Scientist: The target is a transposase from Cyanophyceae: MSRQLRRINQYRRKNKNLIAANKIKPQKWCISHTEAQTALNAQGYNVKQIKKIYCLKHQVCISFWDIKGNICSSFFSYRIFLRWQKEVESLISSCQIMKEWQRLNYLLKYEFAYYRYSQEMEEGLQAALENRMKVLTTKEPQAV

The starting antibody Fv, numbered sequentially along each chain, is: VH: QITLKESGPTLVKPTQTLTLTCTVSGFSLTGYRVHWIRQPPGKALEWLGVIQPDDGKIYNAAFMSRLTITKDNSKNQVVLTMNNMDPVDTATYYCAREEPEAKAFDYWGQGTLVTVSS VL: DIQMTQSPSSLSASVGDRVTITCKASQDINKALAWYQQKPGKAPKLLIYDASSRATGVPDRFSGSGYGTDFTFTISSLQPEDIATYFCQQSRLLPYTFGQGTKLEIK

In silico complex, binder last:
Amino acid sequence: MSRQLRRINQYRRKNKNLIAANKIKPQKWCISHTEAQTALNAQGYNVKQIKKIYCLKHQVCISFWDIKGNICSSFFSYRIFLRWQKEVESLISSCQIMKEWQRLNYLLKYEFAYYRYSQEMEEGLQAALENRMKVLTTKEPQAV
Amino acid sequence: QITLKESGPTLVKPTQTLTLTCTVSGFSLTGYRVHWIRQPPGKALEWLGVIQPDDGKIYNAAFMSRLTITKDNSKNQVVLTMNNMDPVDTATYYCAREEPEAKAFDYWGQGTLVTVSS
Amino acid sequence: DIQMTQSPSSLSASVGDRVTITCKASQDINKALAWYQQKPGKAPKLLIYDASSRATGVPDRFSGSGYGTDFTFTISSLQPEDIATYFCQQSRLLPYTFGQGTKLEIK
Repeated sequence: MSRQLRRINQYRRKNKNLIAANKIKPQKWCISHTEAQTALNAQGYNVKQIKKIYCLKHQVCISFWDIKGNICSSFFSYRIFLRWQKEVESLISSCQIMKEWQRLNYLLKYEFAYYRYSQEMEEGLQAALENRMKVLTTKEPQAV
Repeated sequence: QITLKESGPTLVKPTQTLTLTCTVSGFSLTGYRVHWIRQPPGKALEWLGVIQPDDGKIYNAAFMSRLTITKDNSKNQVVLTMNNMDPVDTATYYCAREEPEAKAFDYWGQGTLVTVSS
Repeated sequence: DIQMTQSPSSLSASVGDRVTITCKASQDINKALAWYQQKPGKAPKLLIYDASSRATGVPDRFSGSGYGTDFTFTISSLQPEDIATYFCQQSRLLPYTFGQGTKLEIK
């Protein structure tokens, strides 16, 4: 087994990614056909109509009709969805102390190293992390 | 150690049903997809279908009318059934585990050659 | 279905040579491409995934590149143990489909 493939499996089993750590639970999203079509079209699939969405723990299987009428299907990362970015931003904004922020920042470093995030999404989440850090450091109490 | 091994008959007559068993070790069928893939002699590999951790099944449309994939998680077995065999179905049959993030087959069985002849 | 067309169908080269094999997809598959090595009588062995990512334990002389429809697999310095048939595989859409293979021989 390749070292990269072995590392990915290790993180899934040891709660070192957002799904395995129970921080995000995509199986509970009830992904709509509209959400799926938007996500797949953004990935360059020419979707005419979504056929079936089948959520697994770590990935989703989606079948669809393309614009030529062919039945197509594939497996997709939950990270292709706008809701994934919103869920991570919510986790970031929920950090109330620096220790929580540091733990989430560490988890996200592993996420970005082992899963394919779009450049736009990774940059947006890094900016959100930086902004939250600034908020937490400016809340330091004054000395009396 | 991760392994897959195909077993079953090596000679089948036309119109008969083929049943092959893939026995896996070193990983759980509740955590990984297992695929069936065949290779006719001297030709490209052909994807037949997949069974998912929760028993979801996806078949290649070209074989869908005569193909069934099932599994028994407790026995670590994945079973391929293909009805109405024809000499053109002569091939080496493999089961393989997919690494989901790579979308590639990181472990394969050794394969079993199935000959279909009268 | 996405057709994968591989060239050349066979290739003969000397130890130390740079070997290049190409794979073309009938439609855009982004980076969803893997390369396998298959020795006679053996199952395929994964070498490259995501077009360019080397599987663990695969020597550095094996590399891949490409995006969209045109993909290249390269052995930078051919070794005697590299005698095999090499296949590409797309994973953009099911059914997954494979190139017909390139048989590599050493002079």

All structures and mutation effects here are computed predictions, not measurements.

True or false: light R92S would outperform the starting design, our baseline, in binding the target.

Colleague: False, it is predicted to underperform badly. Light R92, in CDR-L3, lies against target Y45 and hydrogen-bonds to it and to the target Q43 backbone, while its own backbone bonds to target Y45 and S74. Serine leaves no reliable binding pose, probably because it is too short to replace the side-chain contacts.

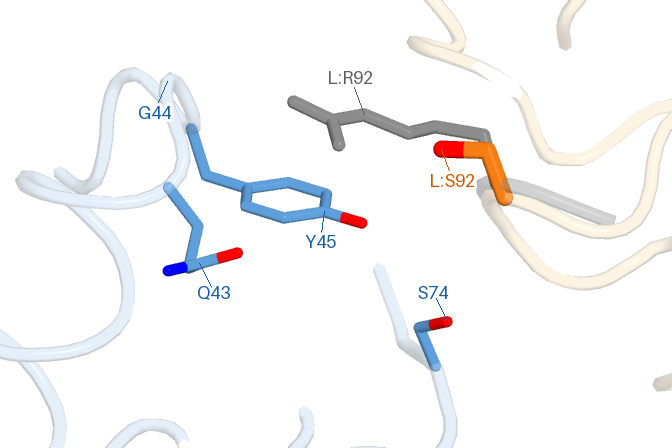
Light R92S is overlaid on the baseline pose near target Q43, G44, Y45 and S74, with the old side chain gray, the new orange and target residues blue. Dashes in these pictures mark polar contacts in a single prediction; the description keeps to bonds found in a majority of the models.

Scientist: Would light A55L + light R92E outcompete the baseline for the target?

Colleague: No, it is expected to lose heavily, with no dependable pose. Light A55 has no steady contact to give up. Glutamate at light 92 reverses the charge and cannot donate arginine's hydrogen bonds, making it the likelier cause, though the mutations are not separated.

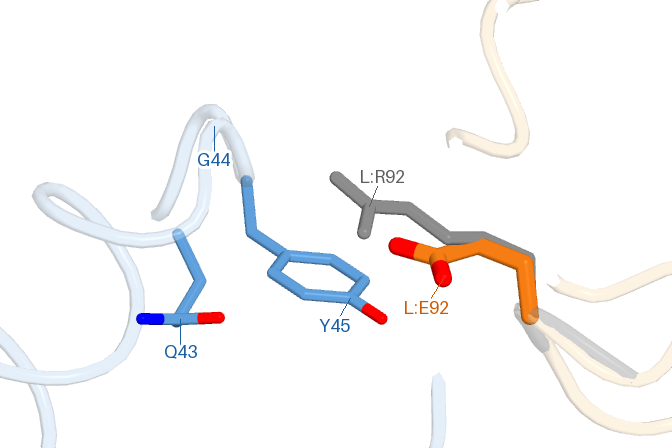
Light R92E is overlaid on the baseline pose near target Q43, G44 and Y45.

Scientist: Does heavy D54I + light T56S give the target a stronger partner?

Colleague: No, a far weaker one in the prediction, and its placement is uncertain. Heavy D54, in CDR-H2, touches and hydrogen-bonds to target Y54, whereas light T56 has no stable contact. Isoleucine's side chain cannot form that bond, which may explain the drop.

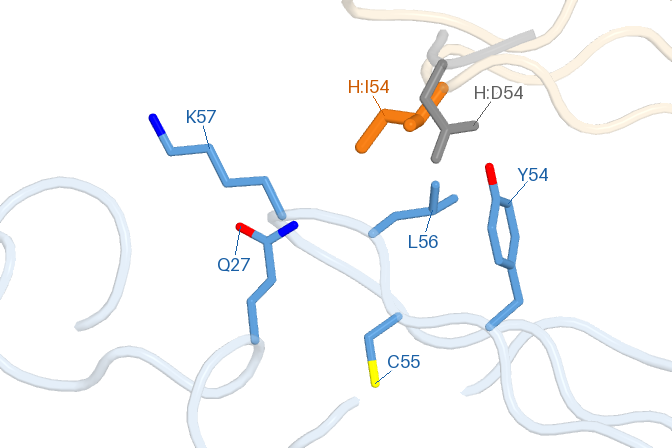
Heavy D54I is overlaid on the baseline pose near target Q27, Y54, L56 and K57.

Scientist: Rank heavy P100F + light L93M against the baseline: which binds more strongly?

Colleague: The baseline, as modelled. At heavy 100 in CDR-H3, a backbone hydrogen bond to target Q59 gives way to packing against target Q59, F76 and S77. Light M93 keeps leucine's contacts with target Y45 and C72 but misses F64. The salt bridge from heavy E99 to target R12 also disappears, and the new packing apparently cannot cover these losses.

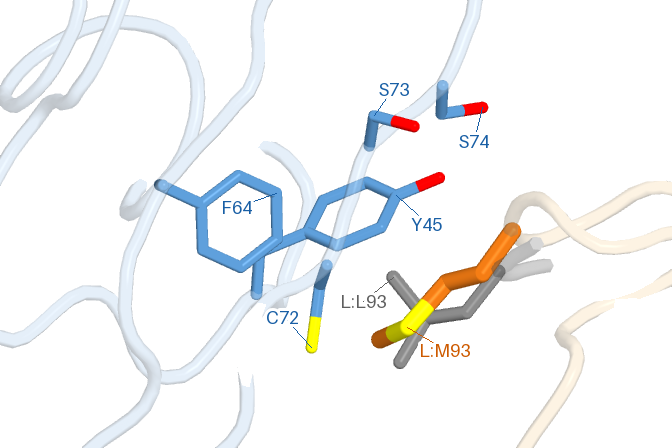
Light L93M is shown with target Y45, F64 and C72.

Scientist: Is heavy D54I + light L93Y a gain or a loss for binding?

Colleague: A large predicted loss, without a trustworthy pose. Isoleucine again removes the polar group that bonds to target Y54. Tyrosine may also be too bulky where light L93 nestles among target Y45, F64 and C72. Either mutation could be responsible.

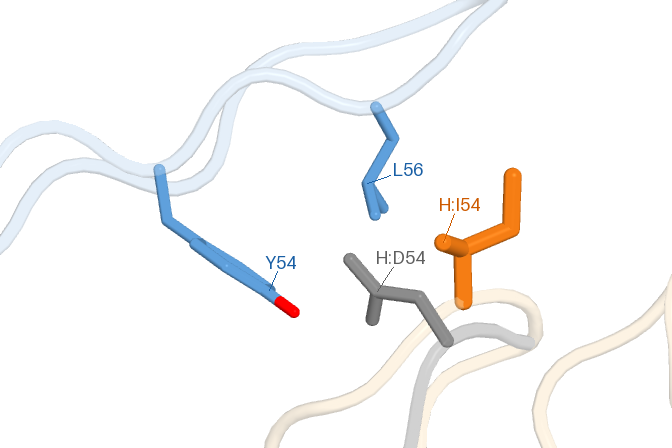
Heavy D54I is overlaid on the baseline pose near target Y54 and L56.

Scientist: Would light A55L + light L93K strengthen the binder's grip?

Colleague: No, the predicted grip weakens sharply and no clear pose emerges. Lysine brings a charge to the largely hydrophobic patch that light L93 covers, where shedding water would probably be costly. Light A55 makes no steady contact, but its replacement may contribute too.

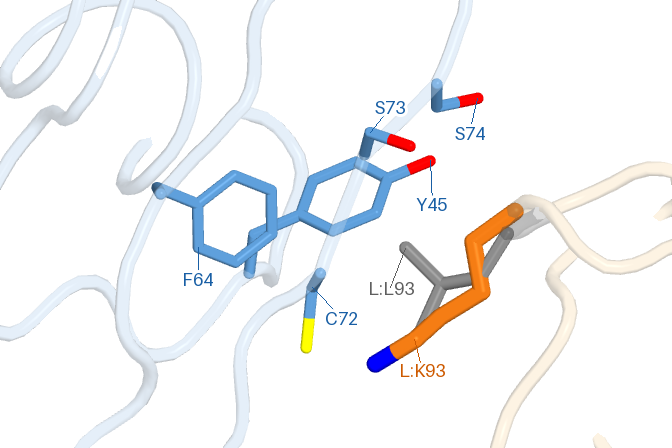
Light L93K is overlaid on the baseline pose near target Y45, F64 and C72.

Scientist: True or false: heavy G31R + light R92K would outperform the baseline.

Colleague: False, it is predicted to fall far short, with no settled pose. Lysine keeps the charge of light R92 but lacks its flat, multiply bonding guanidinium group, so charge alone may not satisfy target Q43 and Y45. Adding arginine at heavy 31, previously without a stable contact, clouds that reading.

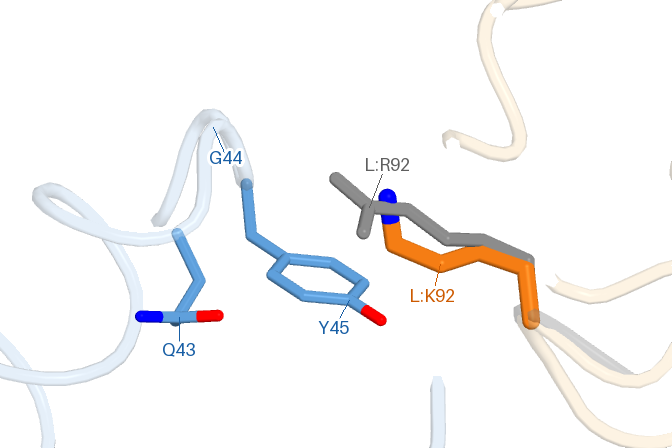
Light R92K is overlaid on the baseline pose near target Q43, G44 and Y45.

Scientist: Would heavy K103R + heavy D106S outcompete the baseline?

Colleague: No, it is expected to lose. Arginine retains the hydrogen bonds of heavy K103 to target S74 and the F75 backbone, but not its packing against F75. Heavy 106 has no steady contact either way. The pose shifts and heavy E99 loses its salt bridge to target R12, so the cost may be partly indirect.

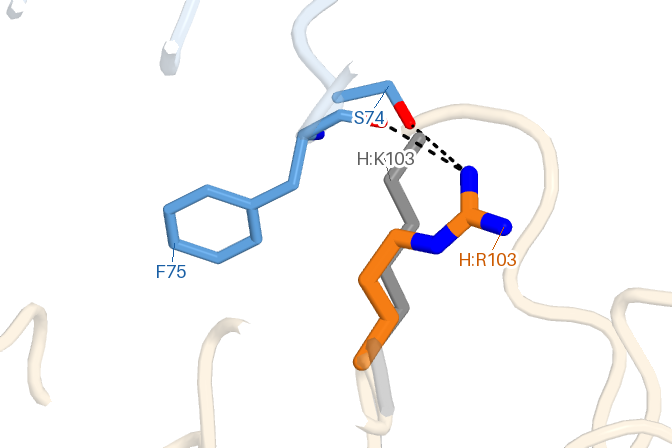
Heavy K103R is shown near target S74 and F75, with the old binder overlaid on the new pose.

Scientist: Does light S91I + light L93Y give the target a stronger partner?

Colleague: No, a much weaker one is predicted, with no reliable placement. Light S91 only grazes target S74, while light L93 fits against target Y45, F64 and C72. Enlarging both may crowd CDR-L3 where it meets the target's strand.

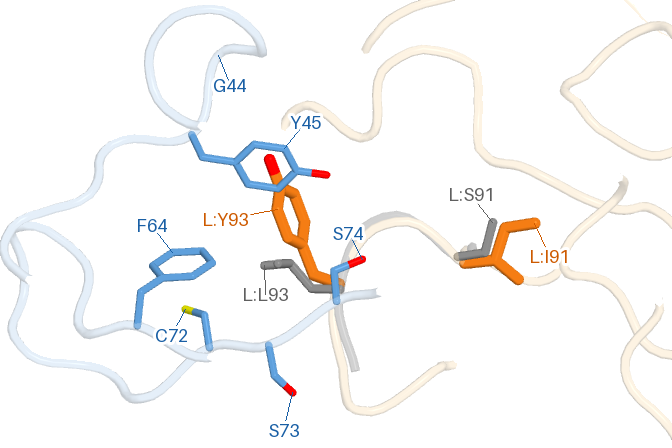
Light S91I + light L93Y is overlaid on the baseline pose near target Y45, F64, C72 and S74.

Scientist: Rank heavy P100A + light S91R against the baseline.

Colleague: The baseline is predicted to bind far more strongly, and the candidate's pose is unresolved. Alanine may loosen the loop where the heavy P100 backbone bonds to target Q59, and arginine may not fit serine's place beside target S74. Neither effect is isolated.

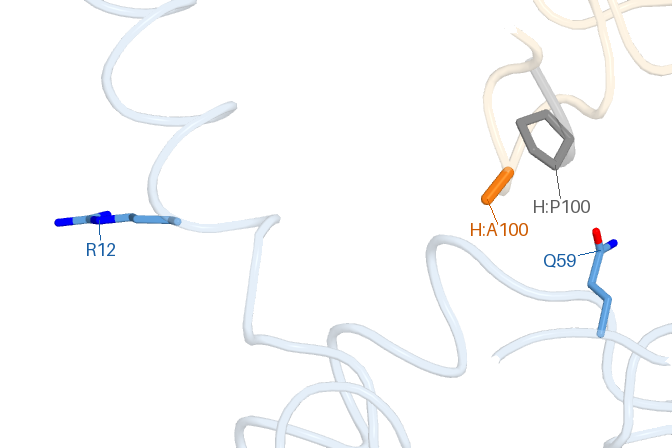
Heavy P100A is shown with target R12 and Q59.

Scientist: Is heavy Q52T a gain or a loss?

Colleague: A predicted gain, and it becomes the baseline. Glutamine rests against target Y54 and L56; the shorter, branched threonine meets target L56 and F75. The pose shifts, bringing heavy V50 onto target F75, while heavy D54 leaves target Y54 to hydrogen-bond with target Q27 and the K57 backbone. A compact residue seems to let CDR-H2 settle more favorably.

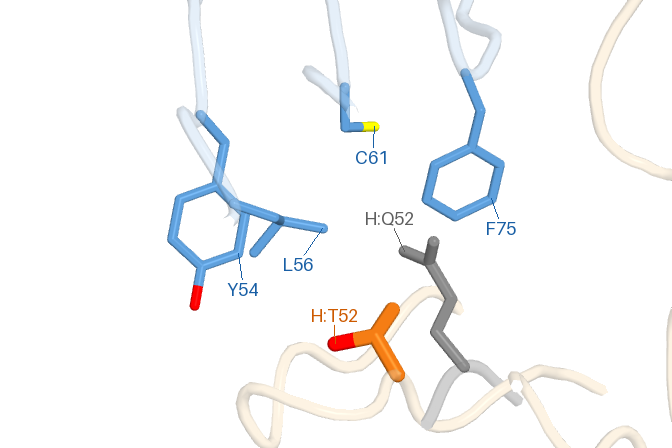
Heavy Q52T is shown with target Y54, L56, C61 and F75.

Scientist: Would heavy G56L strengthen the grip?

Colleague: No, the modelled grip is far weaker. Glycine only brushes target Y54, whereas leucine packs against target Y54 and C61, but the binder adopts a different pose. The added contacts do not explain the loss; the rearrangement might.

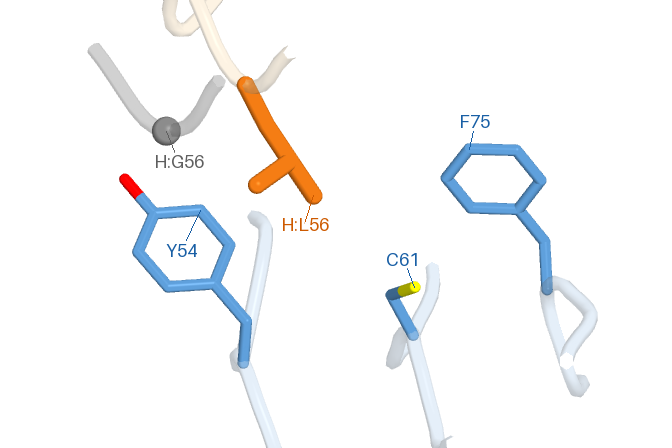
Heavy G56L is shown with target Y54, C61 and F75.

Scientist: True or false: heavy I58V + heavy K103R would outperform the baseline.

Colleague: False, they are predicted to tie, so the baseline stays. The smaller valine keeps target F75 but loses C61. Arginine keeps only lysine's bond to the target F75 backbone, and heavy D54 loses target Q27. New packing of heavy A102 against target I8 and heavy Y107 against target N9 may compensate.

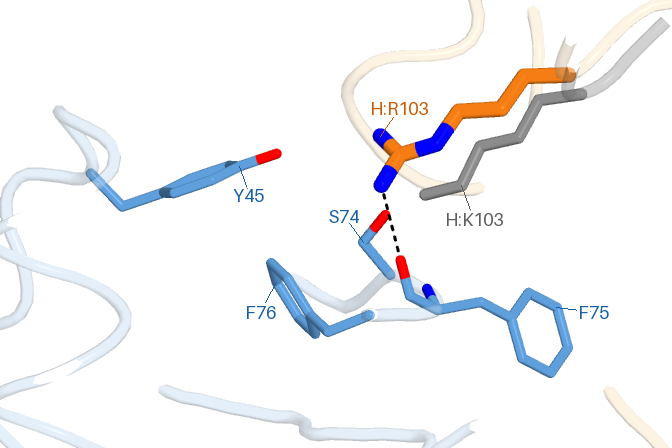
Heavy K103R is shown with target Y45, S74, F75 and F76.

Scientist: Would heavy G31D + light N30Q outcompete the baseline?

Colleague: Yes, it is expected to, and both mutations carry forward. In a shifted pose, the longer light Q30 hydrogen-bonds to the backbone of target Q43, a residue asparagine hardly reaches. Heavy 31 goes from no steady contact to skimming target R12 and R13, whose positive charges should suit aspartate. Either or both could supply the gain.

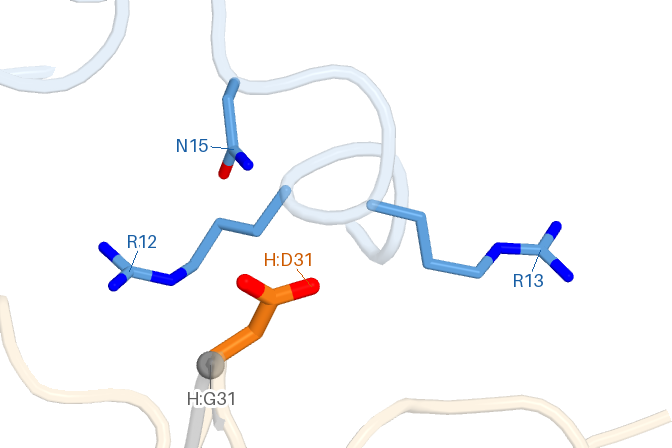
Heavy G31D is shown with target R12, R13 and N15.

Scientist: Does heavy G56L + light A55F give the target a stronger partner?

Colleague: Yes, a stronger one as predicted, and it becomes the baseline. Neither old residue has a stable contact. Now heavy L56 lies against target Y54, L56 and C61, and light F55 against target I8 and Q10. Heavy Y32 gains bonds to the target backbone at N9, Y11 and R12, although heavy D54 loses target Q27 and heavy I58 loses target C61.

Burying more nonpolar surface plausibly helps. Yet heavy G56L alone fares badly on an earlier baseline, so its effect seems to depend on light F55, the intervening mutations or both.

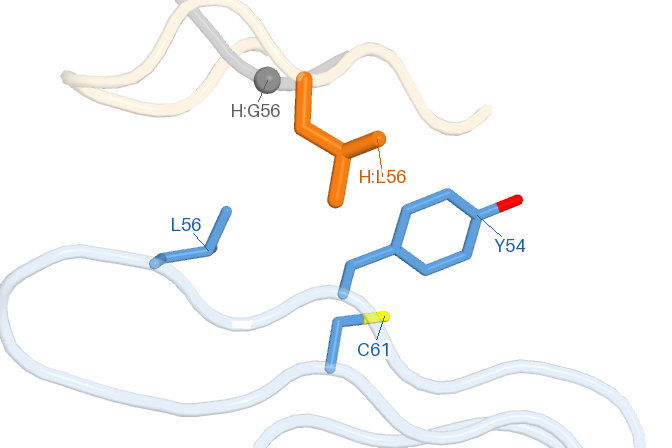
Heavy G56L is shown with target Y54, L56 and C61.

Scientist: Rank heavy D54G against the baseline.

Colleague: The baseline's predicted binding is far stronger. Aspartate touches target L56 and hydrogen-bonds to the target K57 backbone; glycine holds neither. The pose shifts, and heavy Y32 loses its bonds to the target backbone at N9, Q10 and Y11. This single mutation suggests that heavy D54 helps position the wider interface.

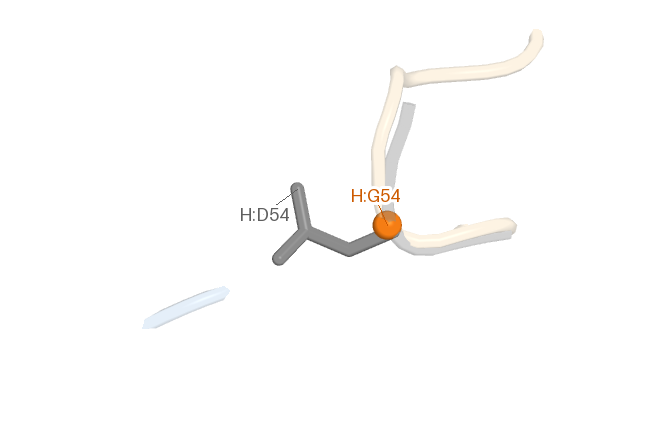
Heavy D54G is shown with the old binder overlaid on the new pose and no target residue near enough to draw.

Scientist: Is light Y49I a gain or a loss?

Colleague: Seemingly neither; the prediction is a wash, and the baseline stays. This framework tyrosine rests on target L5 and I8, while isoleucine just brushes target I8 and Q10. Heavy Y32 again loses its bonds to target N9, Q10 and Y11, but light T56 gains packing against target Y11. This target loop appears to accept alternative contacts.

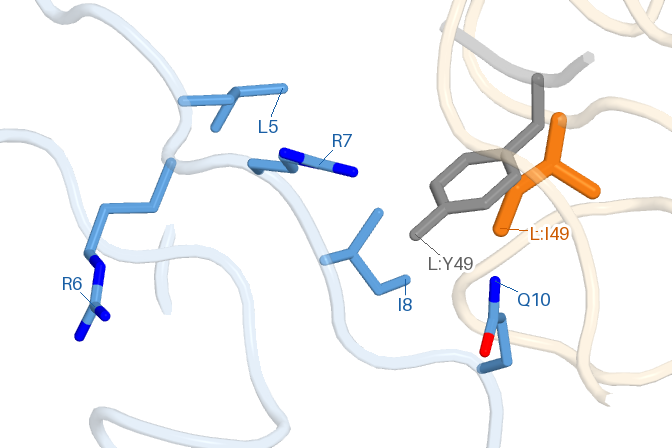
Light Y49I is shown with target L5, I8 and Q10.

Scientist: Which candidate ranks best overall?

Colleague: The one carrying heavy G31D + heavy Q52T + heavy G56L + light N30Q + light A55F. Its predicted binding is far better than the start's, and its interface is modelled with confidence: VH: QITLKESGPTLVKPTQTLTLTCTVSGFSLTDYRVHWIRQPPGKALEWLGVITPDDLKIYNAAFMSRLTITKDNSKNQVVLTMNNMDPVDTATYYCAREEPEAKAFDYWGQGTLVTVSS VL: DIQMTQSPSSLSASVGDRVTITCKASQDIQKALAWYQQKPGKAPKLLIYDASSRFTGVPDRFSGSGYGTDFTFTISSLQPEDIATYFCQQSRLLPYTFGQGTKLEIK

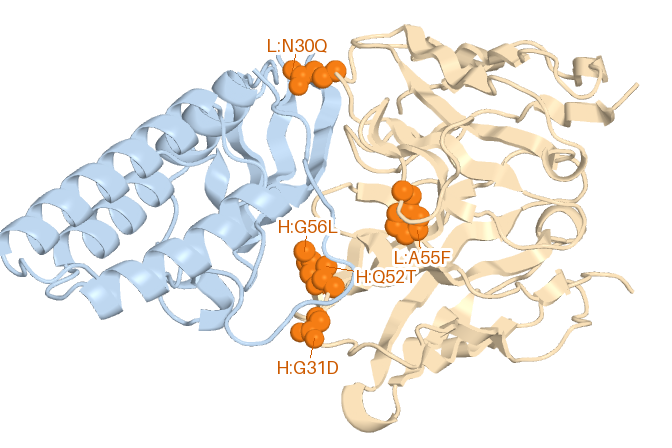
The final complex shows the target in pale blue, the binder in pale orange and the mutated side chains as orange spheres.

Scientist: What does this target want from a binder?

Colleague: The predictions favor a CDR-L3 with arginine at light 92 for target Q43 and Y45, leucine at light 93 for target Y45, F64 and C72, and light L94 pairing its backbone with target S73. Target F75 is a packing hub, met by heavy R33, V50, I58 and K103 and a compact threonine at heavy 52. Aspartate at heavy 54 bonds to the target K57 backbone, and the heavy P100 backbone to target Q59.

Around that core, they favor two pairs: acidic heavy 31 with glutamine at light 30, and leucine at heavy 56 with aromatic light 55. Light 49 tolerates isoleucine.

They disfavor serine at light 92, glycine at heavy 54, and enlarging heavy 56 regardless of context. Less certainly, since these come from paired mutations, they argue against other replacements for light R92, isoleucine at heavy 54, charge or bulk at light 93, large residues at light 91, and removing the proline at heavy 100.